Design review of an antibody Fv against an XRE family regulator

The target is an XRE family transcriptional regulator from Alphaproteobacteria.

Target sequence: MVTAAQMRAARALIGLSQAELARRAGVSIPTIKRCESDSERTAVVAAETQDKIRAVLETEGVEFTNGNRPGVRLLRT

Starting heavy and light chains, each numbered sequentially: VH: QVQLQESGPGLVKPSQTLSLTCSFSGFSSSTSSRDFGWIRQPSGKGLEWLAYIDYDDDKYYNPSLKSRLTISKDTSKNQVSLKITSVTAADTAVYFCARGVTGILIYWGQGTLVTVSS VL: DIQMTQSTSSLSASVGDRVTITCRASQRIDINLAWYQQKPGKAVKLLIYYAEFPKSGVPSRFSGSGSGTDYTLTISSLQQEDFATYFCQQFYSSSTTFGQGTKLEIK

Predicted complex (target, then binder):
């Protein structure tokens, strides 16, 4: 599970708008906004839906890290 | 630099076990999303998926080969391995490893040739 | 298992041609389809994911389309470096499969 901050950073690293990420992932723009929100009242996004978003970001070169060193980076090829 | 490199025996005799290793670099050791797959290609033929291991260490195998295949991952060594038991000439192929996400195969190795011959 | 069929195994074309390669799934795969390019001696390259989205760095002449069971890869103006073998892949099921490949050759 990635954090809202990681999601915002990942999208910024690859230069996609929320609308374009939503289009590629096959989800709604409000779903992207929920994934990127730090609000405590924000509804939880289902794991399957997060997987669709993560798949786009990772296919475009994002690597998410967790544990003691949470973050995002852009992989080089 | 993202790199995947396959390593294998080159030549294996029939009935033996083929062991392949994929070494990967340029990825974080603490990444939460590390899916890997093995694919092979006999000379002049198409790509045949063999196995996939996801980030939760769930393993998926090509059903036609499942009884002969074992995939494993050792993140401390940055390695993914594949074993194929009871090999025959039909197992002669170039073997590729790849890193993926949700089944999409994003980064591929260059492949390693394995020949099964007496 | 979901079978992926590329009905054309070999296709001859000239530089500058528009080329279309087709792929059919034995059941609906809901755009869980990728296209790959293979050249001898080189690593296999992901071109298109989710049926229609080119991976960053893929030339704009490559495009994908399709839904349900029928998918296409189009090269709008063929370049010398595009002569290769092209494979589709479904990742809808946990038992992923490839098409047989379509070899694109110089006419």
């Amino acid at each position: 599970m990635v954090t809202a901050a990681q999601m915002r950073a990942a999208r910024a690293l690859i230069g996609l708008s929320q609308a374009e990420l939503a289009r590629r992932a096959g989800v709604s723009i409000p779903t992207i906004k929920r994934c990127e929100s730090d609000s405590e009242r924000t509804a939880v996004v289902a794991a399957e839906t997060q997987d669709k978003i993560r798949a786009v970001l990772e296919t475009e070169g994002v690597e998410f890290t967790n544990g003691n060193r949470p973050g995002v980076r852009l992989l080089r090829t | 630099q993202v790199q995947l490199q396959e390593s294998g025996p080159g030549l294996v005799k029939p009935s033996q076990t083929l062991s392949l290793t994929c070494s990967f670099s340029g990825f974080s050791s603490s990444t939460s999303s590390r899916d890997f797959g093995w694919i092979r290609q006999p000379s002049g033929k198409g790509l045949e998926w063999l196995a996939y291991i996801d980030y939760d260490d769930d393993k998926y195998y090509n059903p036609s080969l499942k009884s002969r295949l074992t995939i494993s991952k050792d993140t401390s060594k940055n390695q993914v391995s594949l074993k194929i038991t009871s090999v025959t000439a039909a197992d002669t192929a170039v073997y590729f490893c790849a890193r993926g996400v949700t089944g999409i195969l994003i980064y591929w190795g260059q492949g390693t040739l394995v020949t099964v011959s007496s | 298992d979901i079978q992926m069929t590329q009905s054309t195994s070999s296709l001859s074309a000239s530089v500058g041609d528009r080329v279309t390669i087709t792929c059919r799934a034995s059941q609906r795969i809901d755009i869980n389809l990728a296209w790959y390019q293979q050249k001898p001696g080189k690593a296999v390259k992901l071109l298109i994911y989710y049926a229609e989205f080119p991976k960053s760095g893929v030339p704009s002449r490559f495009s994908g389309s399709g839904s349900g069971t029928d998918y296409t890869l189009t090269i709008s103006s063929l370049q010398q470096e595009d002569f290769a073998t092209y494979f589709c892949q479904q990742f809808y099921s946990s038992s992923t499969t490839f098409g047989q490949g379509t070899k694109l050759e110089i006419k």

Every structure and binding outcome here comes from computation, not experiment.

Round 1 swaps F to R at heavy position 27, where the ring rests on target L75. The variant is predicted to associate less readily than the starting design. The arginine only grazes target R73, and heavy V2, G26 and S28 lose backbone hydrogen bonds to the target. The hydrophobic ring probably holds this whole stretch in place.

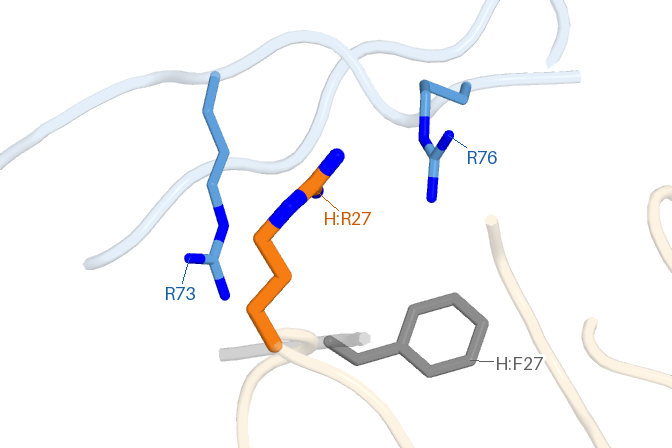
Heavy F to R at position 27 near target R73 and R76, with the old side chain gray, the new one orange and target residues blue. These views use one predicted model apiece and draw its polar contacts as dashes; the text counts only contacts that most of the models share.

Round 2 swaps S to E at heavy position 33 and Y to Q at light position 49. The serine hydrogen-bonds to target R54 and E58. The tyrosine hydrogen-bonds to target R24 and E60 and lies against V56, T59 and E60. Modeling suggests a large loss of affinity, and no reliable binding pose emerges. Repulsion from target E58, loss of the broad ring, or both could be responsible.

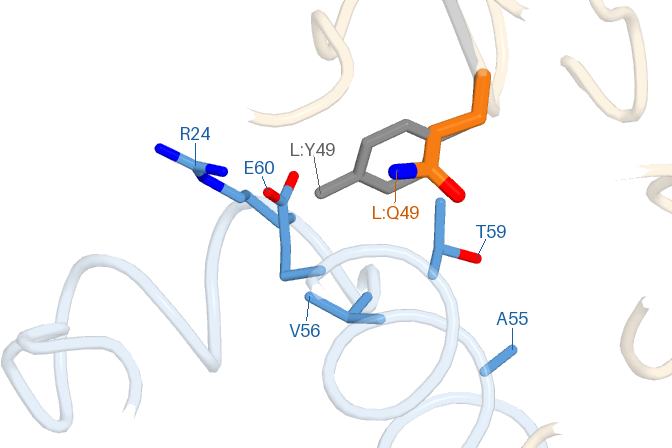
Light Y to Q at position 49, overlaid on the earlier pose beside target R24, V56, T59 and E60.

Round 3 swaps Y to R at heavy position 55 and V to T at heavy position 101. The tyrosine skims target R54, and the valine sits against target A55 and E58. Together they raise predicted affinity, and both are carried forward. Threonine, similar to valine in shape, keeps that packing and adds a hydrogen bond to E58, while arginine lies against R54 despite their like charges. The new bond plausibly helps, but neither swap is tested alone.

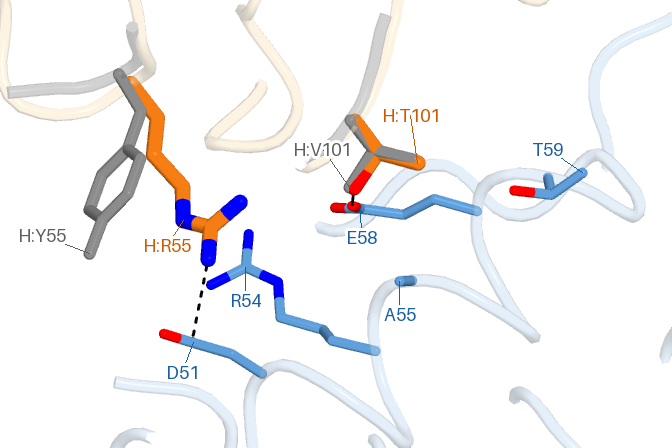
Heavy Y to R at position 55 and V to T at position 101, with target R54, A55 and E58.

Round 4 swaps T to I at heavy position 31 and R back to Y at heavy position 55. The threonine hydrogen-bonds to target E63 and the F64 backbone, and the arginine leans on target R54. Against the best design so far, this is predicted to be a much weaker binder. Isoleucine finds no stable contact, and tyrosine just reaches target D51. Losing the threonine hydroxyl likely hurts, though the reversal may contribute.

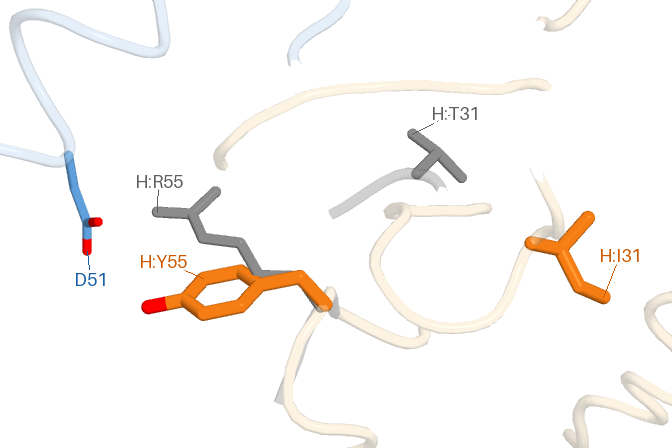
Heavy T to I at position 31 and R to Y at position 55, with target D51.

Round 5 swaps F to N at heavy position 27, which touches target L75, and Y to S at light position 49, which touches target R24, V56, T59 and E60. The variant is expected to bind far worse. Its placement on the target is uncertain, perhaps because small polar side chains cannot fill in for the two rings.

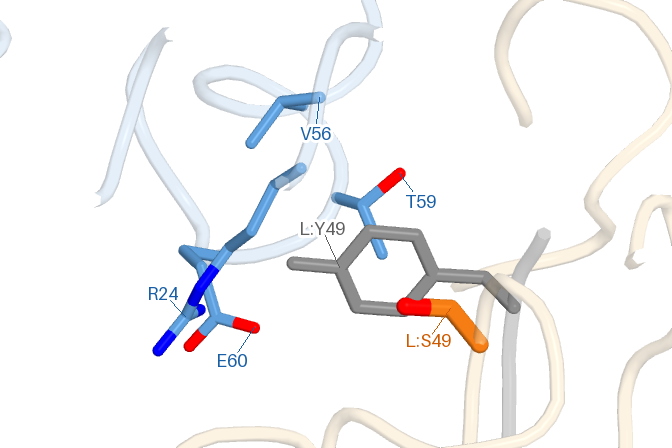
Light Y to S at position 49, with target R24, V56, T59 and E60.

Round 6 swaps S to D at heavy position 33 and R to Y at heavy position 55. The serine contacts target E58, E63 and F64, and the arginine meets target R54. The variant is predicted to associate far less readily than the best design so far. No dependable pose results. Placing a carboxylate beside two target glutamates is a likely cause, although the reversal is again a confounder.

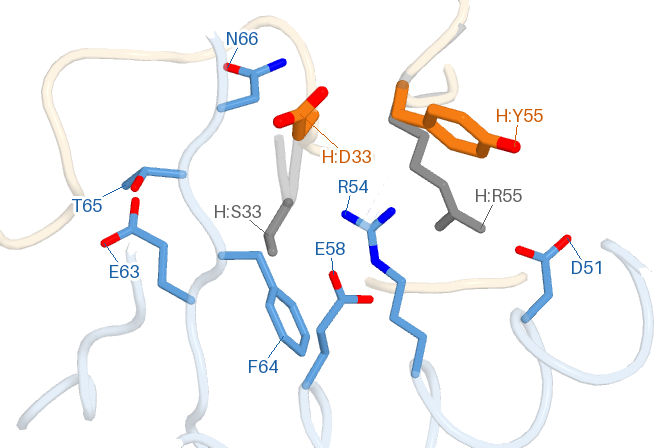
Heavy S to D at position 33 and R to Y at position 55, overlaid on the earlier pose near target R54, E58 and E63.

Round 7 swaps R to H at heavy position 55, beside target R54, and Y to K at heavy position 107, which covers target L75 and T77. Modeling suggests the binder loses affinity. Histidine still touches R54 and hydrogen-bonds to it, but lysine makes no lasting contact. The missing aromatic packing seems the likelier cause.

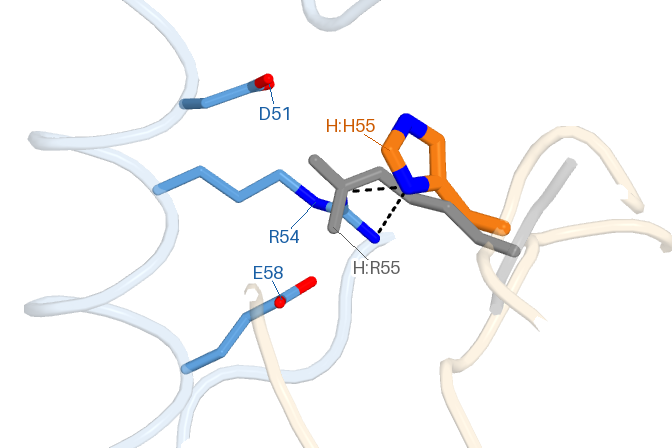
Heavy R to H at position 55, with target D51, R54 and E58.

Round 8 swaps G to W at heavy position 26, which brushes target R73 and L75, and Y to L at light position 49, which contacts target R24, V56, T59 and E60. The pair sharply lowers computed affinity and leaves the pose unresolved. Tryptophan may crowd the glycine's site, while leucine cannot supply the tyrosine's hydrogen bonds.

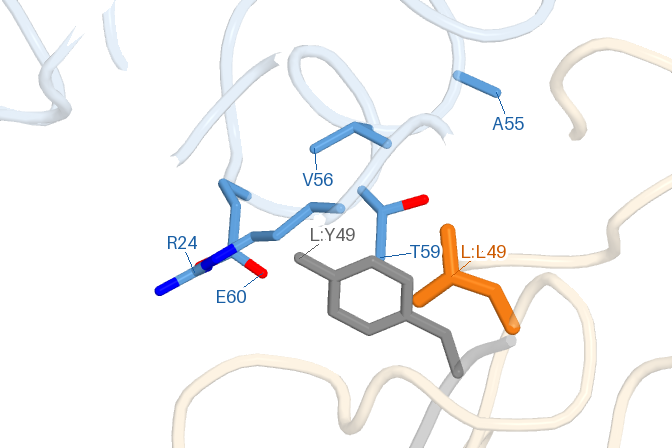
Light Y to L at position 49, with target R24, V56, T59 and E60.

Round 9 swaps T to S at heavy position 102, which rests on target A55. The variant is predicted to be neither stronger nor weaker, and is not kept. Serine only skims target D51, R54 and A55, and heavy T31 and S33 each lose a hydrogen bond. The threonine methyl apparently matters little.

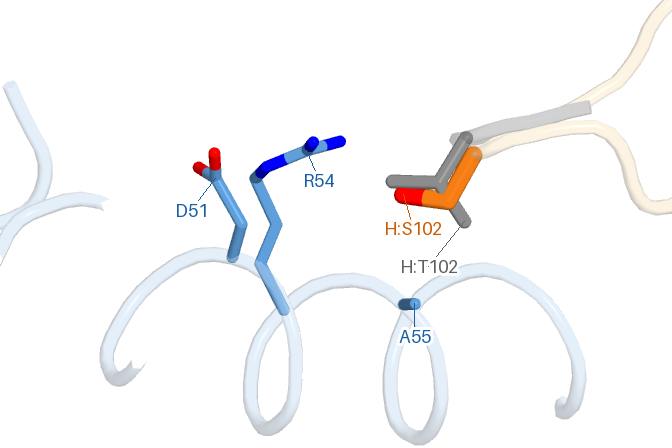
Heavy T to S at position 102, with target D51, R54 and A55.

Round 10 swaps Y to F at light position 50, against target V56, and F to D at light position 53, against target R23 and R24. The variant is expected to bind far worse. The new phenylalanine still meets V56, and aspartate touches R24 and forms a salt bridge with R23, but heavy V2, T31 and S32 lose contacts. A charge pair may be a poor substitute for a ring lying along the arginines, though neither swap is isolated.

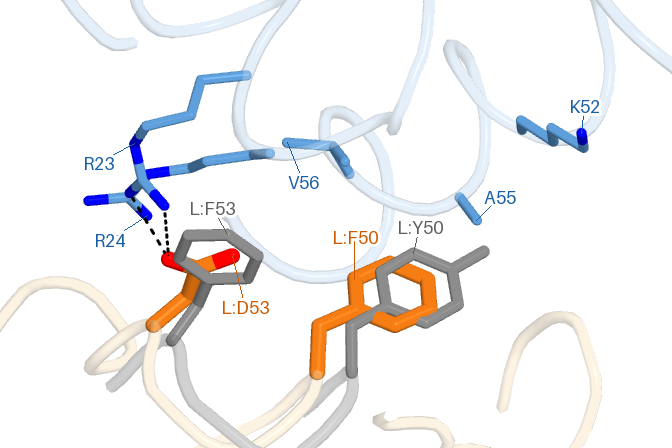
Light Y to F at position 50 and F to D at position 53, with target R23, R24 and V56.

Round 11 swaps R to K at heavy position 55, which lies against target R54. The variant is predicted to associate about as readily as the best design so far, so arginine stays. Lysine merely grazes target D51, suggesting that packing on R54 is dispensable. The shared positive charge may matter more.

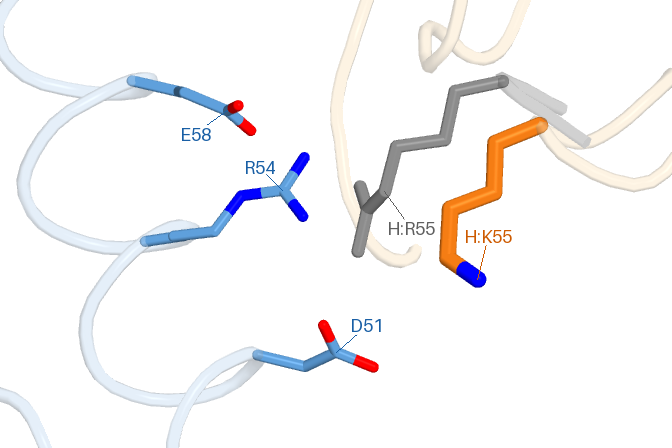
Heavy R to K at position 55, with target D51, R54 and E58.

Round 12 swaps F to V at heavy position 36, which has no stable target contact. Modeling suggests the binder gains affinity, and the swap is kept. Valine makes no stable contact either, and heavy T31 and S32 each lose one, so the contacts do not explain the gain.

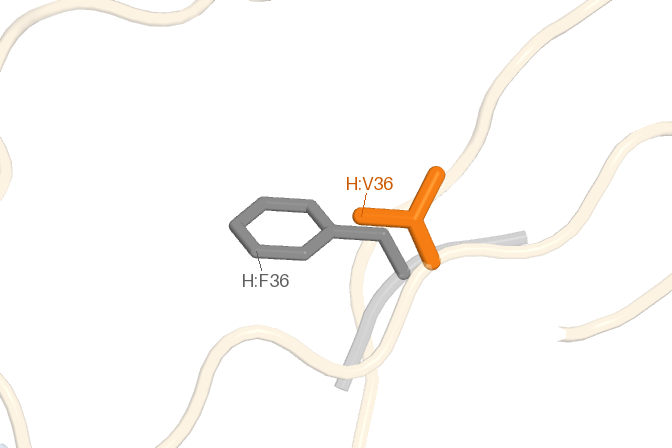
Heavy F to V at position 36, with no target residue close enough to draw.

Round 13 swaps I to H at heavy position 106, which sits against target T59. Relative to the best design so far, this lowers predicted affinity. Histidine touches target E58 and T59 and hydrogen-bonds to T59, but heavy S30 and S32 lose hydrogen bonds to target N66, R54 and F64. Despite new contacts here and elsewhere, the swap may unsettle the first heavy loop.

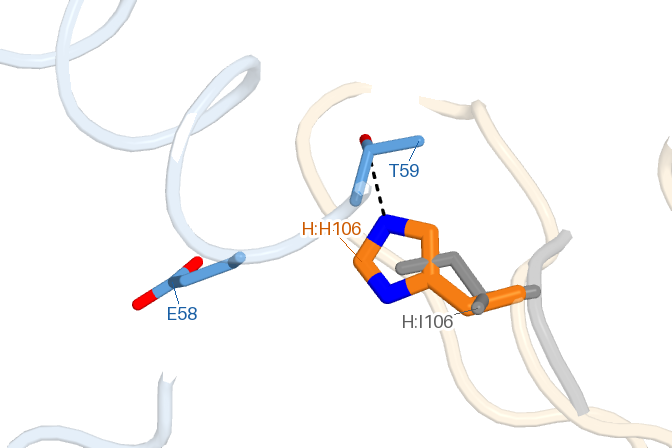
Heavy I to H at position 106, with target E58 and T59.

Round 14 swaps T to N at heavy position 31, which hydrogen-bonds to target E63, and K to Q at light position 55, which brushes target T59 and E60. The result is predicted to be a far weaker binder, with no trustworthy pose. Asparagine may fit poorly against E63, or the lost positive charge near E60 may matter.

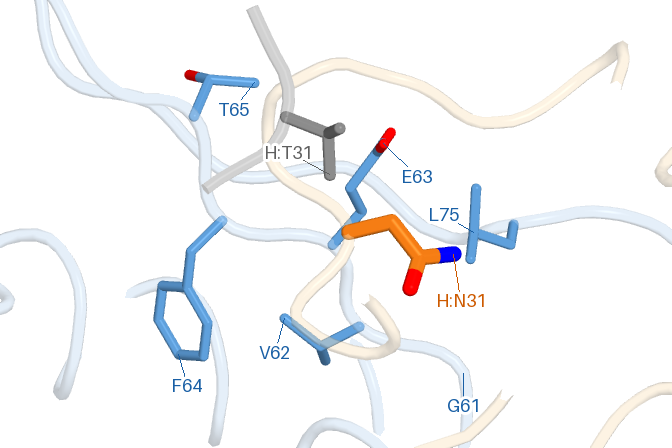
Heavy T to N at position 31, overlaid on the earlier pose near target E63, F64 and T65.

Round 15 swaps T to S at heavy position 102, against target A55, and I to N at light position 31, which has no lasting target contact. The variant is expected to bind better, and both swaps are kept. Serine only grazes target D51 and A55, and asparagine finds no steady partner. Serine alone is neutral in round 9, which hints at asparagine or the combination, but the contacts offer no clear reason.

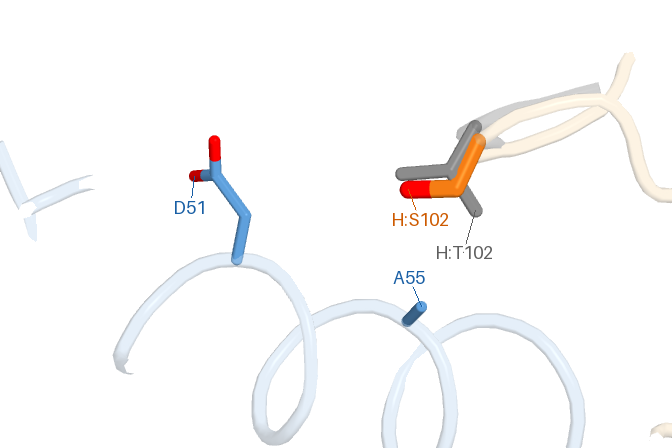
Heavy T to S at position 102, with target D51 and A55.

Round 16 swaps D to N at heavy position 58, which has no stable target contact, and K to R at light position 55, which skims target T59 and E60. The variant is predicted to associate more readily, and both swaps are carried forward. Arginine rests on T59 and hydrogen-bonds to its backbone, while asparagine makes no steady contact. Heavy F27, S30 and S32 gain contacts, and light S56 loses one. Arginine's longer reach may help, as may removing a negative charge.

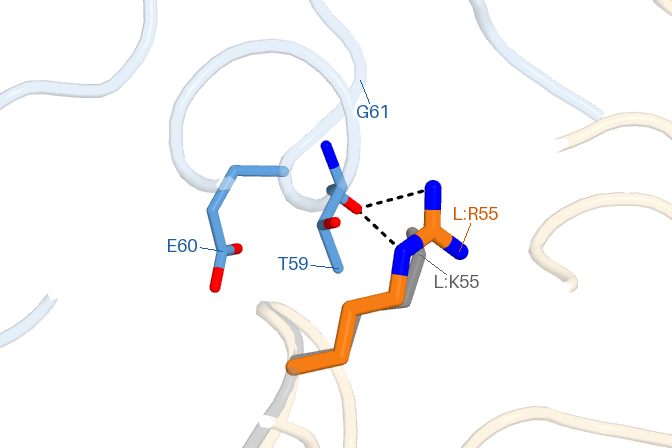
Light K to R at position 55, with target T59, E60 and G61.

Round 17 swaps T to H at heavy position 31, which hydrogen-bonds to target E63, and S to R at light position 56, whose backbone bonds to target E60. Modeling suggests affinity is about unchanged, and neither swap is kept. Histidine bonds to the target F64 backbone and touches T65, while arginine reaches target I14 and L74. Contacts lost at heavy F27, S30 and S32 may offset these additions.

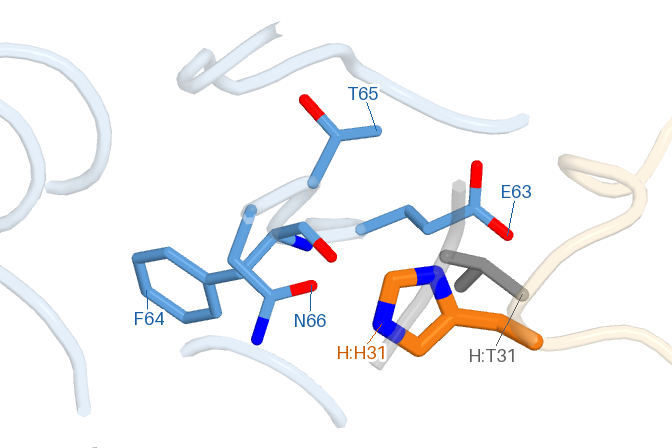
Heavy T to H at position 31, with target E63, F64 and T65.

The best design overall comes from round 16 and is predicted to bind far better than the start, with a confidently modeled interface. It carries heavy V36, R55, N58, T101 and S102, and light N31 and R55.

Final sequences: VH: QVQLQESGPGLVKPSQTLSLTCSFSGFSSSTSSRDVGWIRQPSGKGLEWLAYIDRDDNKYYNPSLKSRLTISKDTSKNQVSLKITSVTAADTAVYFCARGTSGILIYWGQGTLVTVSS VL: DIQMTQSTSSLSASVGDRVTITCRASQRIDNNLAWYQQKPGKAVKLLIYYAEFPRSGVPSRFSGSGSGTDYTLTISSLQQEDFATYFCQQFYSSSTTFGQGTKLEIK

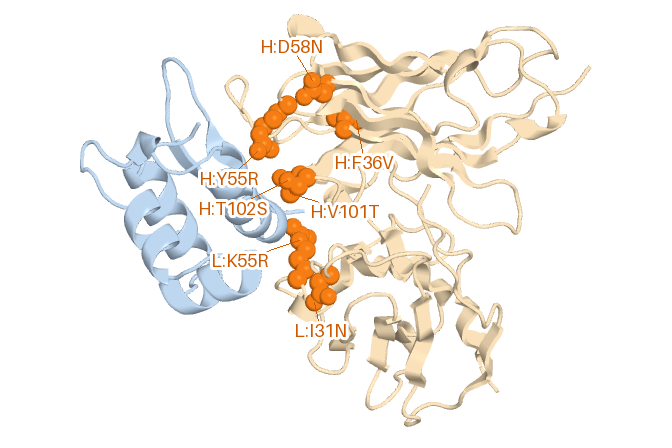
The final complex, with the target pale blue, the binder pale orange and side chains that differ from the start as orange spheres.

The predictions favor aromatic side chains on two target patches. Heavy F27 and Y107 cover target L75, while light Y49 and F53 cover the helical surface formed by target R23, R24, V56, T59 and E60. Only heavy F27 is tested alone, but every variant that removes one of these rings fares worse.

They also favor small hydroxyl side chains at heavy positions 31 to 33 and 101, hydrogen-bonding to target R54, E58, E63 and the F64 backbone, along with a hydrophobic heavy I106 against target T59. Positive charge appears to suit position 55 on both chains. In the final model, heavy R55 forms salt bridges with target D51 and E58, and light R55 bonds to the target T59 backbone. Away from the contacts, valine is preferred to phenylalanine at heavy position 36.

The predictions disfavor acids at heavy position 33 or light position 53, and isoleucine or asparagine at heavy position 31, although all of these come from paired swaps. They also caution against adding a local contact at the expense of the first heavy loop's backbone hydrogen bonds.